Interviewer: The target is a bacterial STAS/SEC14 domain-containing protein, with this sequence: MMKEELVRIDKSKNRIYLYLEGFMDVDRARKLHDAYKEAISQCTPGFTVVTFAEDYKPGTPEVQELLRKMAKMAEHAGCRKVARVVGKTPLGGMQINRIVKSQATYPSRHFATAEEADAYLDSGEDE

The starting minibinder is: SEDELLAEVNRLFAEFKRKLKEKKAANKAAKGSKGYEKVKSEIKDEEDLIKVVKGFLKKAGKKQAAGIPLTKEESDVALEALIMYKSLLLEMQ

Computed backbone of the complex, before any changes:
């Protein structure tokens, strides 16, 4: 079994790194949700998030509900903005974007690489 | 089967387009309401989604008519569209 981080924290940047994968089942989505909740508790208001969604594919309604809860948690905890690393297949990223826009007001943008995502969050830009 | 998957995606796609047309008309009639701009942004995103899936279905339909099977990647896109539209239609009920 390949070990894979669900969530990583860089406390010096007040930043959370989320890792999404392909066709995620409900159990994986629940573990991700719980790990994100814990990570948020270790950050302070104004935290930023990098979401890795390079090969994330659209989730079922149950998975989507967990992602909605995650967006709500981030909004309520004072998330400043999110950078999403996306791949070439557009439907998964479009689903996440729709979910976040329905639940939260913080800006989120899409990037091809982790380096671009970190740079966006480091720059202090509002968009 | 591949044919059954494509038929179901095409059916859901057509139903979603009808629902979106209704949503768009309702939002236009509610111009000035508190939710107007949010729903307008949702509609724009949903129209962009239609464009992506429309292109895929046109290509897949040509392959189907020619008796050419879909690739693995194309079959995955069909499954993605199926999941996406089933969910969207449930939300619009």
């Amino acid at each position: 079994m390949m070990k894979e981080e669900l969530v990583r924290i860089d406390k010096s940047k007040n930043r959370i790194y989320l890792y999404l994968e392909g066709f995620m089942d409900v159990d994986r989505a629940r573990k991700l949700h719980d790990a994100y909740k814990e990570a948020i508790s270790q950050c302070t208001p104004g935290f930023t998030v990098v979401t890795f969604a390079e090969d994330y594919k659209p989730g079922t309604p149950e998975v989507q509900e967990l992602l909605r809860k995650m967006a709500k948690m981030a909004e309520h905890a004072g998330c400043r903005k999110v950078a999403r690393v996306v791949g070439k297949t557009p439907l998964g990223g479009m689903q996440i974007n729709r979910i976040v826009k329905s639940q939260a007001t913080y800006p989120s943008r899409h990037f091809a690489t982790a380096e671009e995502a970190d740079a966006y969050l480091d720059s202090g830009e509002d968009e | 089967s591949e044919d059954e998957l494509l038929a179901e995606v095409n059916r859901l796609f057509a139903e979603f387009k009808r629902k979106l047309k209704e949503k768009k008309a309702a939002n236009k009639a509610a111009k000035g309401s508190k939710g107007y701009e949010k729903v307008k942004s949702e509609i724009k995103d949903e129209e962009d989604l239609i464009k992506v899936v429309k292109g895929f279905l046109k290509k897949a339909g040509k392959k189907q008519a020619a008796g050419i099977p879909l690739t693995k990647e194309e079959s995955d896109v069909a499954l993605e569209a199926l999941i996406m539209y089933k969910s969207l239609l449930l939300e619009m009920q």

Designer: Every structure and change in binding described here is a computational prediction, not an experimental observation.

Interviewer: What happens in the first trial, with L49→K/M84→L in the binder?

Designer: The pair is predicted to be strongly deleterious. Originally, L49 on binder helix 2 rests against the target's M94, and M84 on helix 3 against its P58 and Q95. Afterward, the model cannot place the binder with confidence. A charge beside methionine or a shorter reach at 84 could each be responsible.

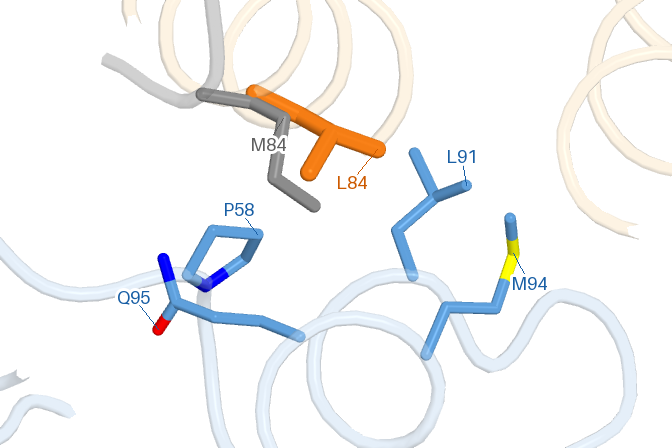
M84→L is shown with the old side chain gray, the new one orange, and target residues P58, L91, M94 and Q95 blue. Each close-up shows one of several predicted models, with close polar atoms joined by dashes; the text goes by what most predictions agree on, which may be fewer bonds.

Interviewer: What about E80→M/I83→V?

Designer: That design is far less likely to bind, by the model. Both original residues lie against the target's F23 and P58, and E80 also meets its K57. The swaps may loosen the fit against these loop residues, but no reliable complex emerges to show how.

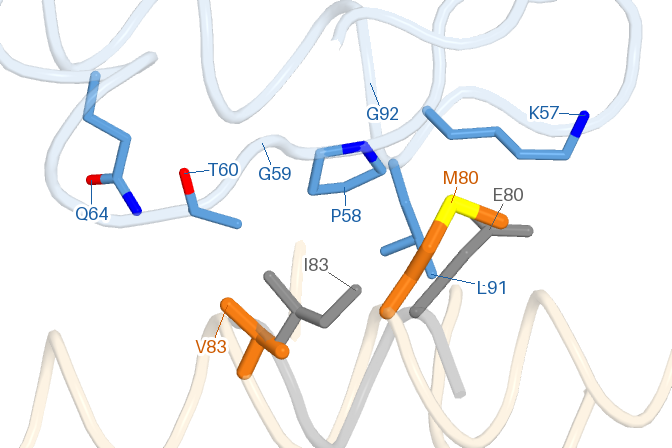
E80→M/I83→V appears with target residues including K57, P58 and G59.

Interviewer: And V53→F, on helix 2?

Designer: It is predicted to be strongly deleterious. Valine only grazes the target's L91, and with phenylalanine the binder's placement becomes uncertain. There is probably too little room for a ring.

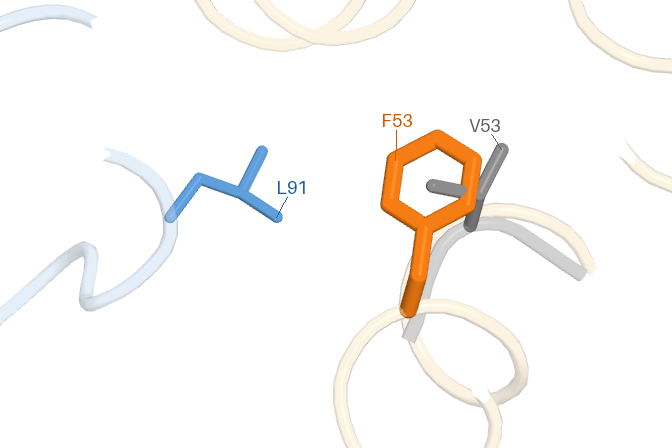
V53→F is drawn beside target L91.

Interviewer: How does V77→T/L79→I fare?

Designer: It is predicted to be neutral, so the starting design remains the parent. Position 77 still skims the target's L91, and isoleucine, as greasy as leucine, keeps the contact with its F23.

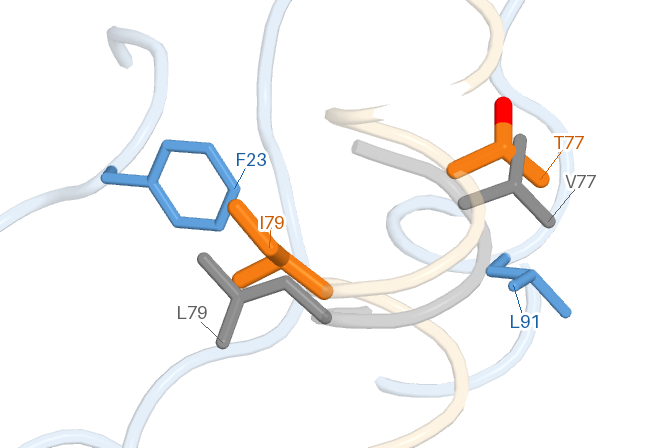
V77→T/L79→I appears with target F23 and L91.

Interviewer: What comes of V52→Y/M84→F?

Designer: The pair is predicted to be beneficial, and both swaps enter the parent. Tyrosine keeps valine's contacts with the target's P90 and L91 but gives up M94. Phenylalanine retains the target's P58 and Q95 while adding L91 and M94. Its broad ring plausibly suits this largely nonpolar patch, though the trial cannot separate the two contributions.

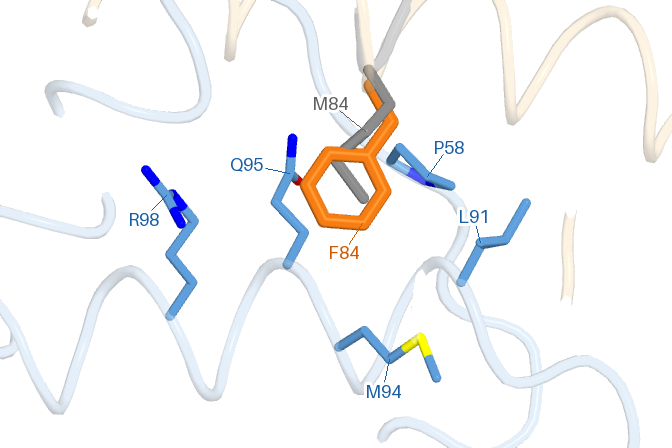
M84→F sits among target P58, L91, M94, Q95 and R98.

Interviewer: What does E80→Q do to that parent?

Designer: It makes binding more likely, by the model, and is carried forward. Glutamine touches the same target residues as glutamate: F23, K57, P58 and L91. Nearby, binder D76 now meets target K57, and binder I83 meets target G59. An uncharged amide may be easier to bury against this surface than a carboxylate.

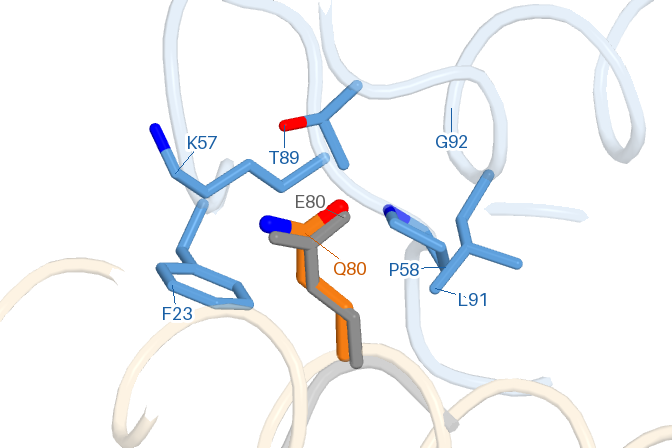
E80→Q is shown with target residues including F23, K57, P58 and L91.

Interviewer: How about K38→E/E91→D?

Designer: Together they are predicted to be strongly deleterious. Binder K38 loses its hydrogen bond to the backbone of target K101, and binder E91 its salt bridge with target R98. The shorter aspartate only brushes the target's Q64 and R68. Packing also shifts elsewhere, but the lost polar links seem the likelier cause.

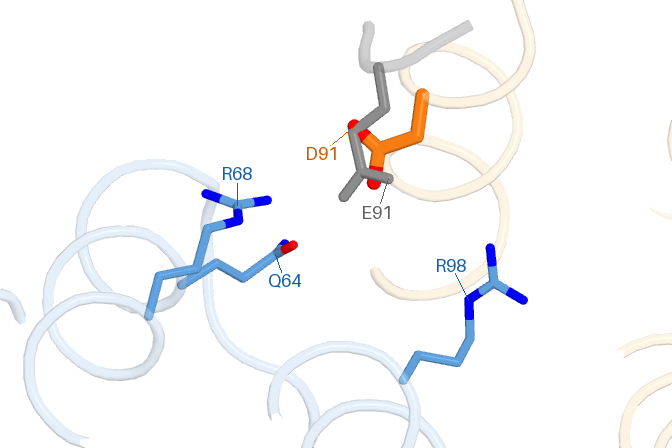
E91→D appears with target Q64, R68 and R98.

Interviewer: And E91→Y alone?

Designer: The design is less likely to bind, by the model. Tyrosine leans on the target's R68 and hydrogen-bonds to it, but the salt bridge to its R98 is gone. These arginines appear to prefer a negative charge with enough reach.

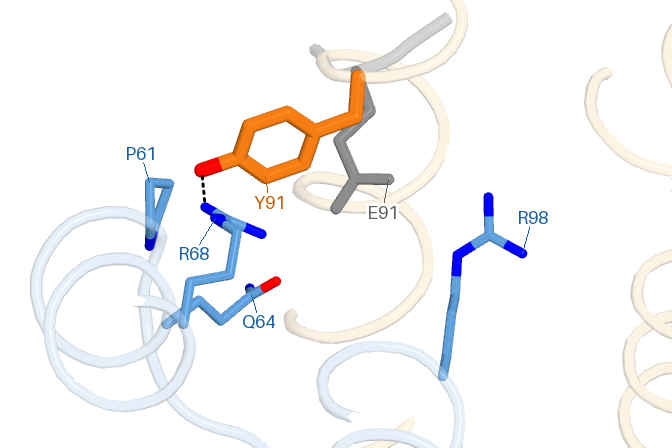
E91→Y is drawn with target P61, Q64, R68 and R98.

Interviewer: What happens with Y52→W/F84→V?

Designer: This is predicted to be deleterious. Tryptophan keeps the target's P90 but trades L91 for T89, while the small valine no longer reaches its M94 or Q95. Other losses include binder S41's hydrogen bond to target K101. An underfilled patch at 84 is plausible, although tryptophan may share the blame.

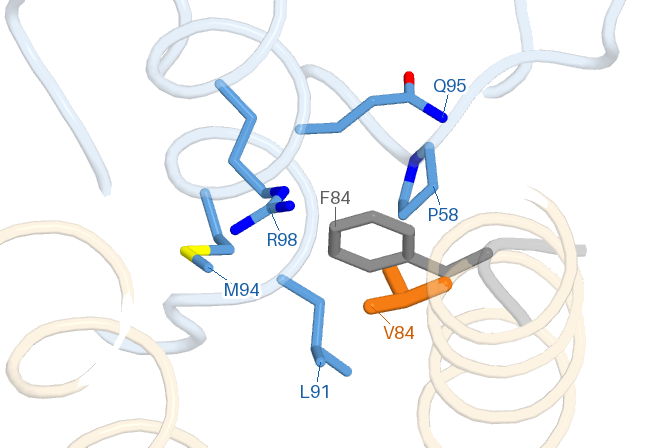
F84→V sits among target P58, L91, M94, Q95 and R98.

Interviewer: What about D76→N/Q80→M?

Designer: Binding becomes far less likely, by the model. Asparagine lacks aspartate's charge and nearly loses touch with the target's K57, which suggests a lost attraction. Methionine keeps glutamine's contacts and adds the target's T89, but gives up the polar amide.

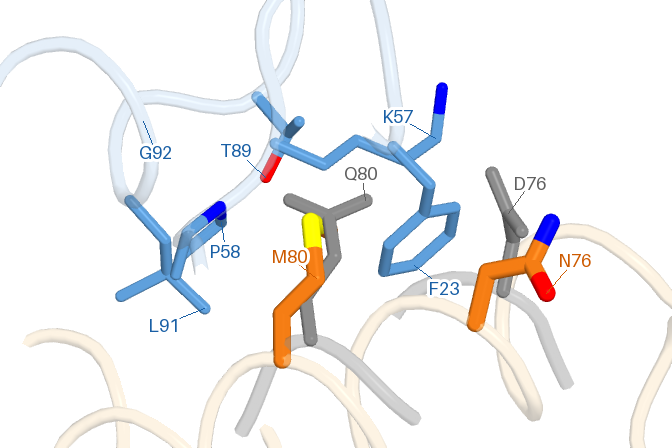
D76→N/Q80→M appears with target residues including F23, K57, P58 and T89.

Interviewer: And N10→Q/V77→I?

Designer: The pair is predicted to be neutral. Position 10, on helix 1, has no lasting target contact either way. Isoleucine settles against the target's T89, which valine only grazed, with no evident benefit.

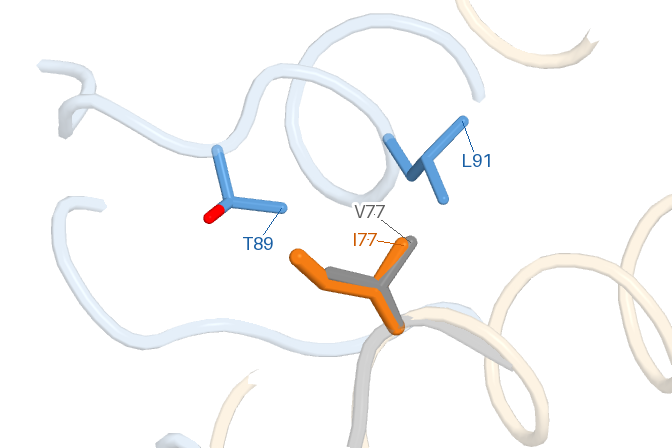
V77→I is drawn beside target T89 and L91.

Interviewer: How does E73→K/V77→I compare with the parent?

Designer: It is about as likely to bind, by the model. Isoleucine again reaches the target's T89, while position 73 forms no steady contact with either charge, which may be why the reversal is tolerated.

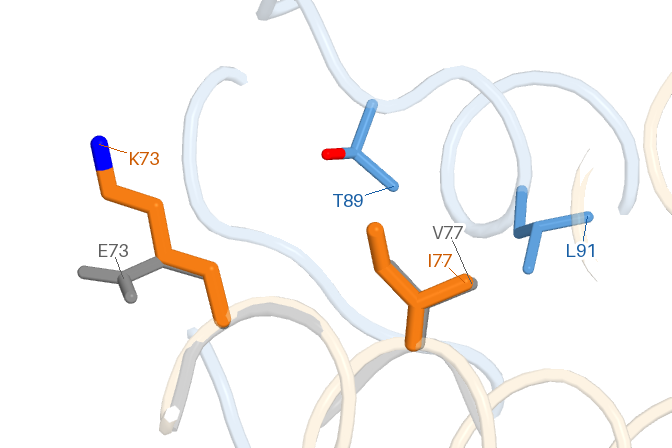
E73→K/V77→I appears with target T89 and L91.

Interviewer: What does N10→Q do by itself?

Designer: It is predicted to be neutral. Neither the shorter amide nor the longer one engages the target consistently.

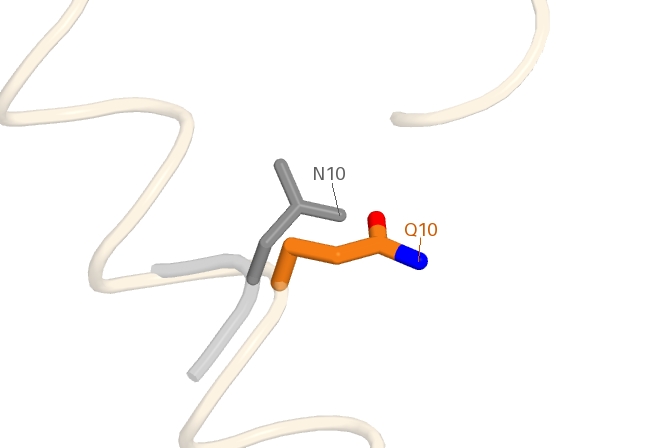
N10→Q is shown with no target residue close enough to draw.

Interviewer: What comes of Q80→M/F84→L?

Designer: The combination is predicted to be strongly deleterious. Methionine adds the target's T89, but leucine holds only its L91 and Q95, losing P58 and M94. Binder D45 gains a hydrogen bond to target N97, while binder I83 leaves target G59. Leucine seems unable to span the patch that the ring covers.

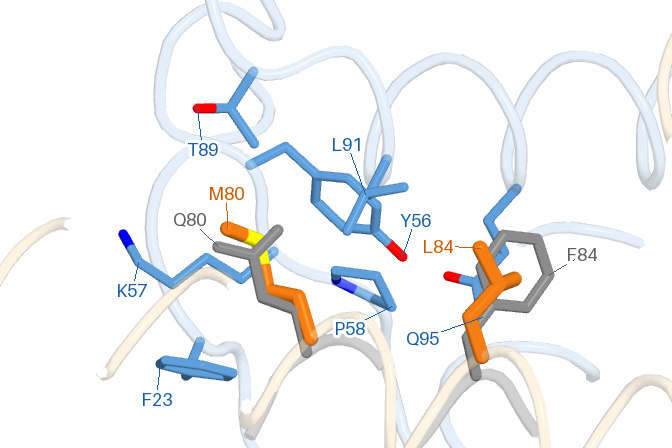
Q80→M/F84→L appears with target residues including F23, P58, T89, L91 and Q95.

Interviewer: And D48→I/F84→L?

Designer: By the model, this design is far less likely to bind. Isoleucine presses against the target's M94, which aspartate hardly reached, but leucine again loses P58 and M94. Binder S41's hydrogen bond to target K101 also disappears. The recurring leucine is suspect, though no trial isolates it.

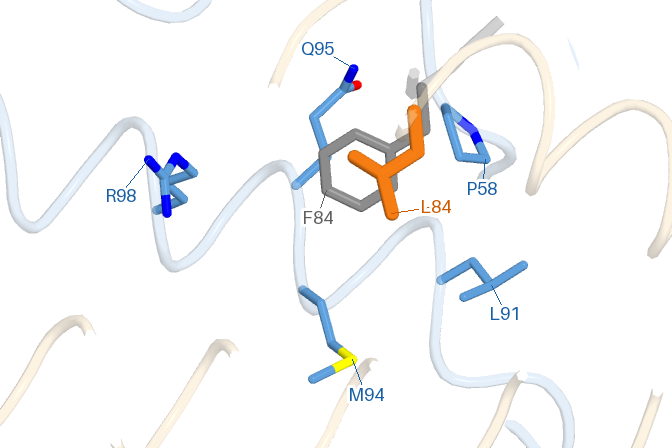
F84→L sits among target P58, L91, M94, Q95 and R98.

Interviewer: What about E2→Q?

Designer: The swap is predicted to be neutral. This position at the start of helix 1 has no stable target contact, charged or not.

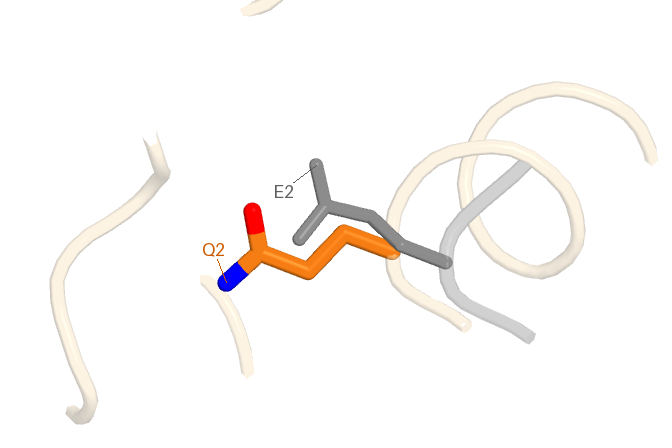
E2→Q is shown with no target residue near enough to include.

Interviewer: How does Q80→M fare alone?

Designer: It is predicted to be deleterious. Methionine keeps the target's F23, K57, P58 and L91 and adds T89, so lost packing doesn't explain it. With glutamine favored over both glutamate and methionine, the site seems to want something polar but uncharged. The larger setbacks when D76→N or F84→L accompanies this swap suggest that those carry costs of their own.

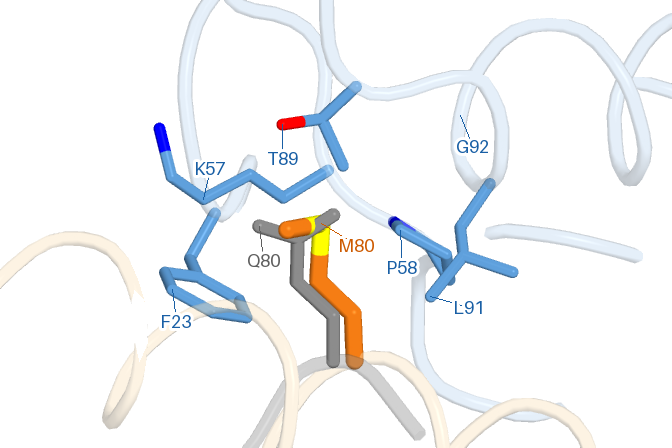
Q80→M is drawn with target residues including F23, K57, P58, T89 and L91.

Interviewer: What happens with F13→H/I50→T?

Designer: The pair is predicted to be beneficial and joins the parent. Both swaps make hydrophobic positions more polar, on helices 1 and 2 respectively. Neither position steadily touches the target before or after, so the contacts leave the gain unexplained.

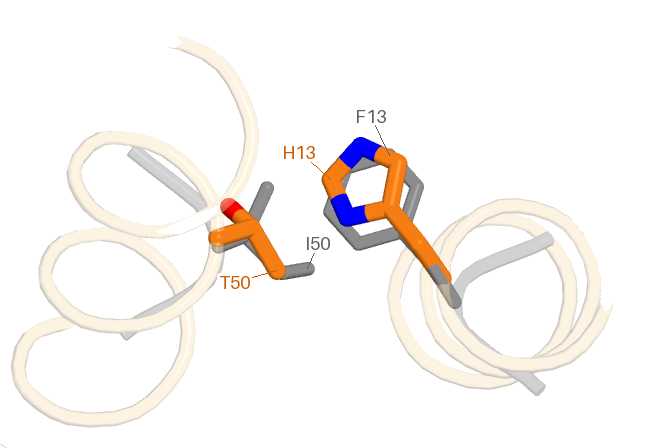
F13→H/I50→T appears with no target residue within drawing range.

Interviewer: And E46→R/V77→I?

Designer: That is predicted to be strongly deleterious. Binder E46 forms a salt bridge with target R98, and arginine puts a like charge there instead, although binder K23 no longer sits near that charge. Isoleucine meets the target's T89, as it does in the neutral trials, so the charge reversal is the probable cause.

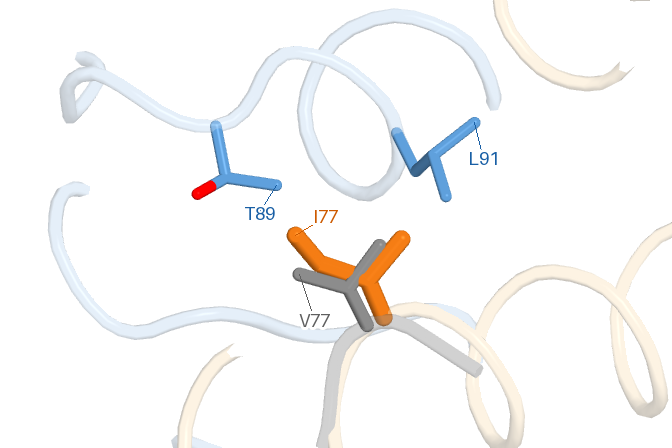
V77→I is shown beside target T89 and L91.

Interviewer: Which design comes out best overall?

Designer: The one carrying F13→H/I50→T/V52→Y/E80→Q/M84→F. By the model, it is far more likely to bind than the start, and its interface is confidently predicted. Its sequence is: SEDELLAEVNRLHAEFKRKLKEKKAANKAAKGSKGYEKVKSEIKDEEDLTKYVKGFLKKAGKKQAAGIPLTKEESDVALQALIFYKSLLLEMQ

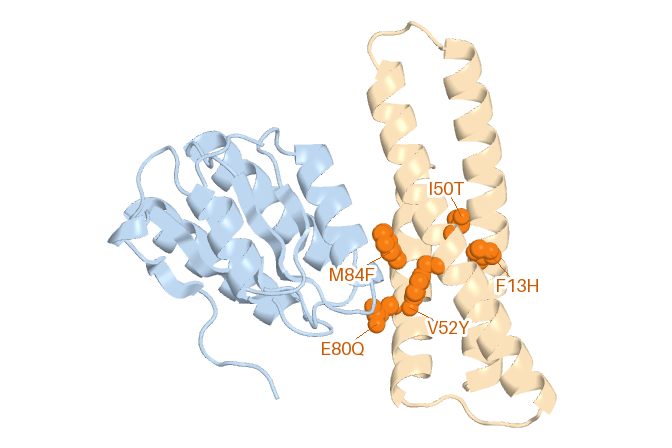
The whole final complex shows the target in pale blue, the binder in pale orange, and side chains that differ from the start as orange spheres.

Interviewer: So what does this target want from a binder?

Designer: The predictions favor well-fitted hydrophobic cover over the target's P58, P90, L91 and M94, supplied by the binder's aromatic F84 and Y52 along with L49. Binder L79 and I83 cover target F23. Beside them, the model prefers a polar, uncharged glutamine at 80, and apparently an aspartate at 76 near target K57.

The target's basic residues are met by binder acids: D45 pairs with K101, E46 with R98, and E91 with R68 and R98. Binder S41 and S87 add hydrogen bonds to target K101 and Q64 respectively, and binder L88 lies against target R98.

Within the binder, the predictions argue against phenylalanine at 53, methionine at 80 and tyrosine at 91. Paired swaps also cast doubt on smaller aliphatic residues at 84, positive charge at 46 or 49, negative charge at 38, and a shortened acid at 91. Extra contact alone, as with the target's T89, is no assurance of better predicted binding.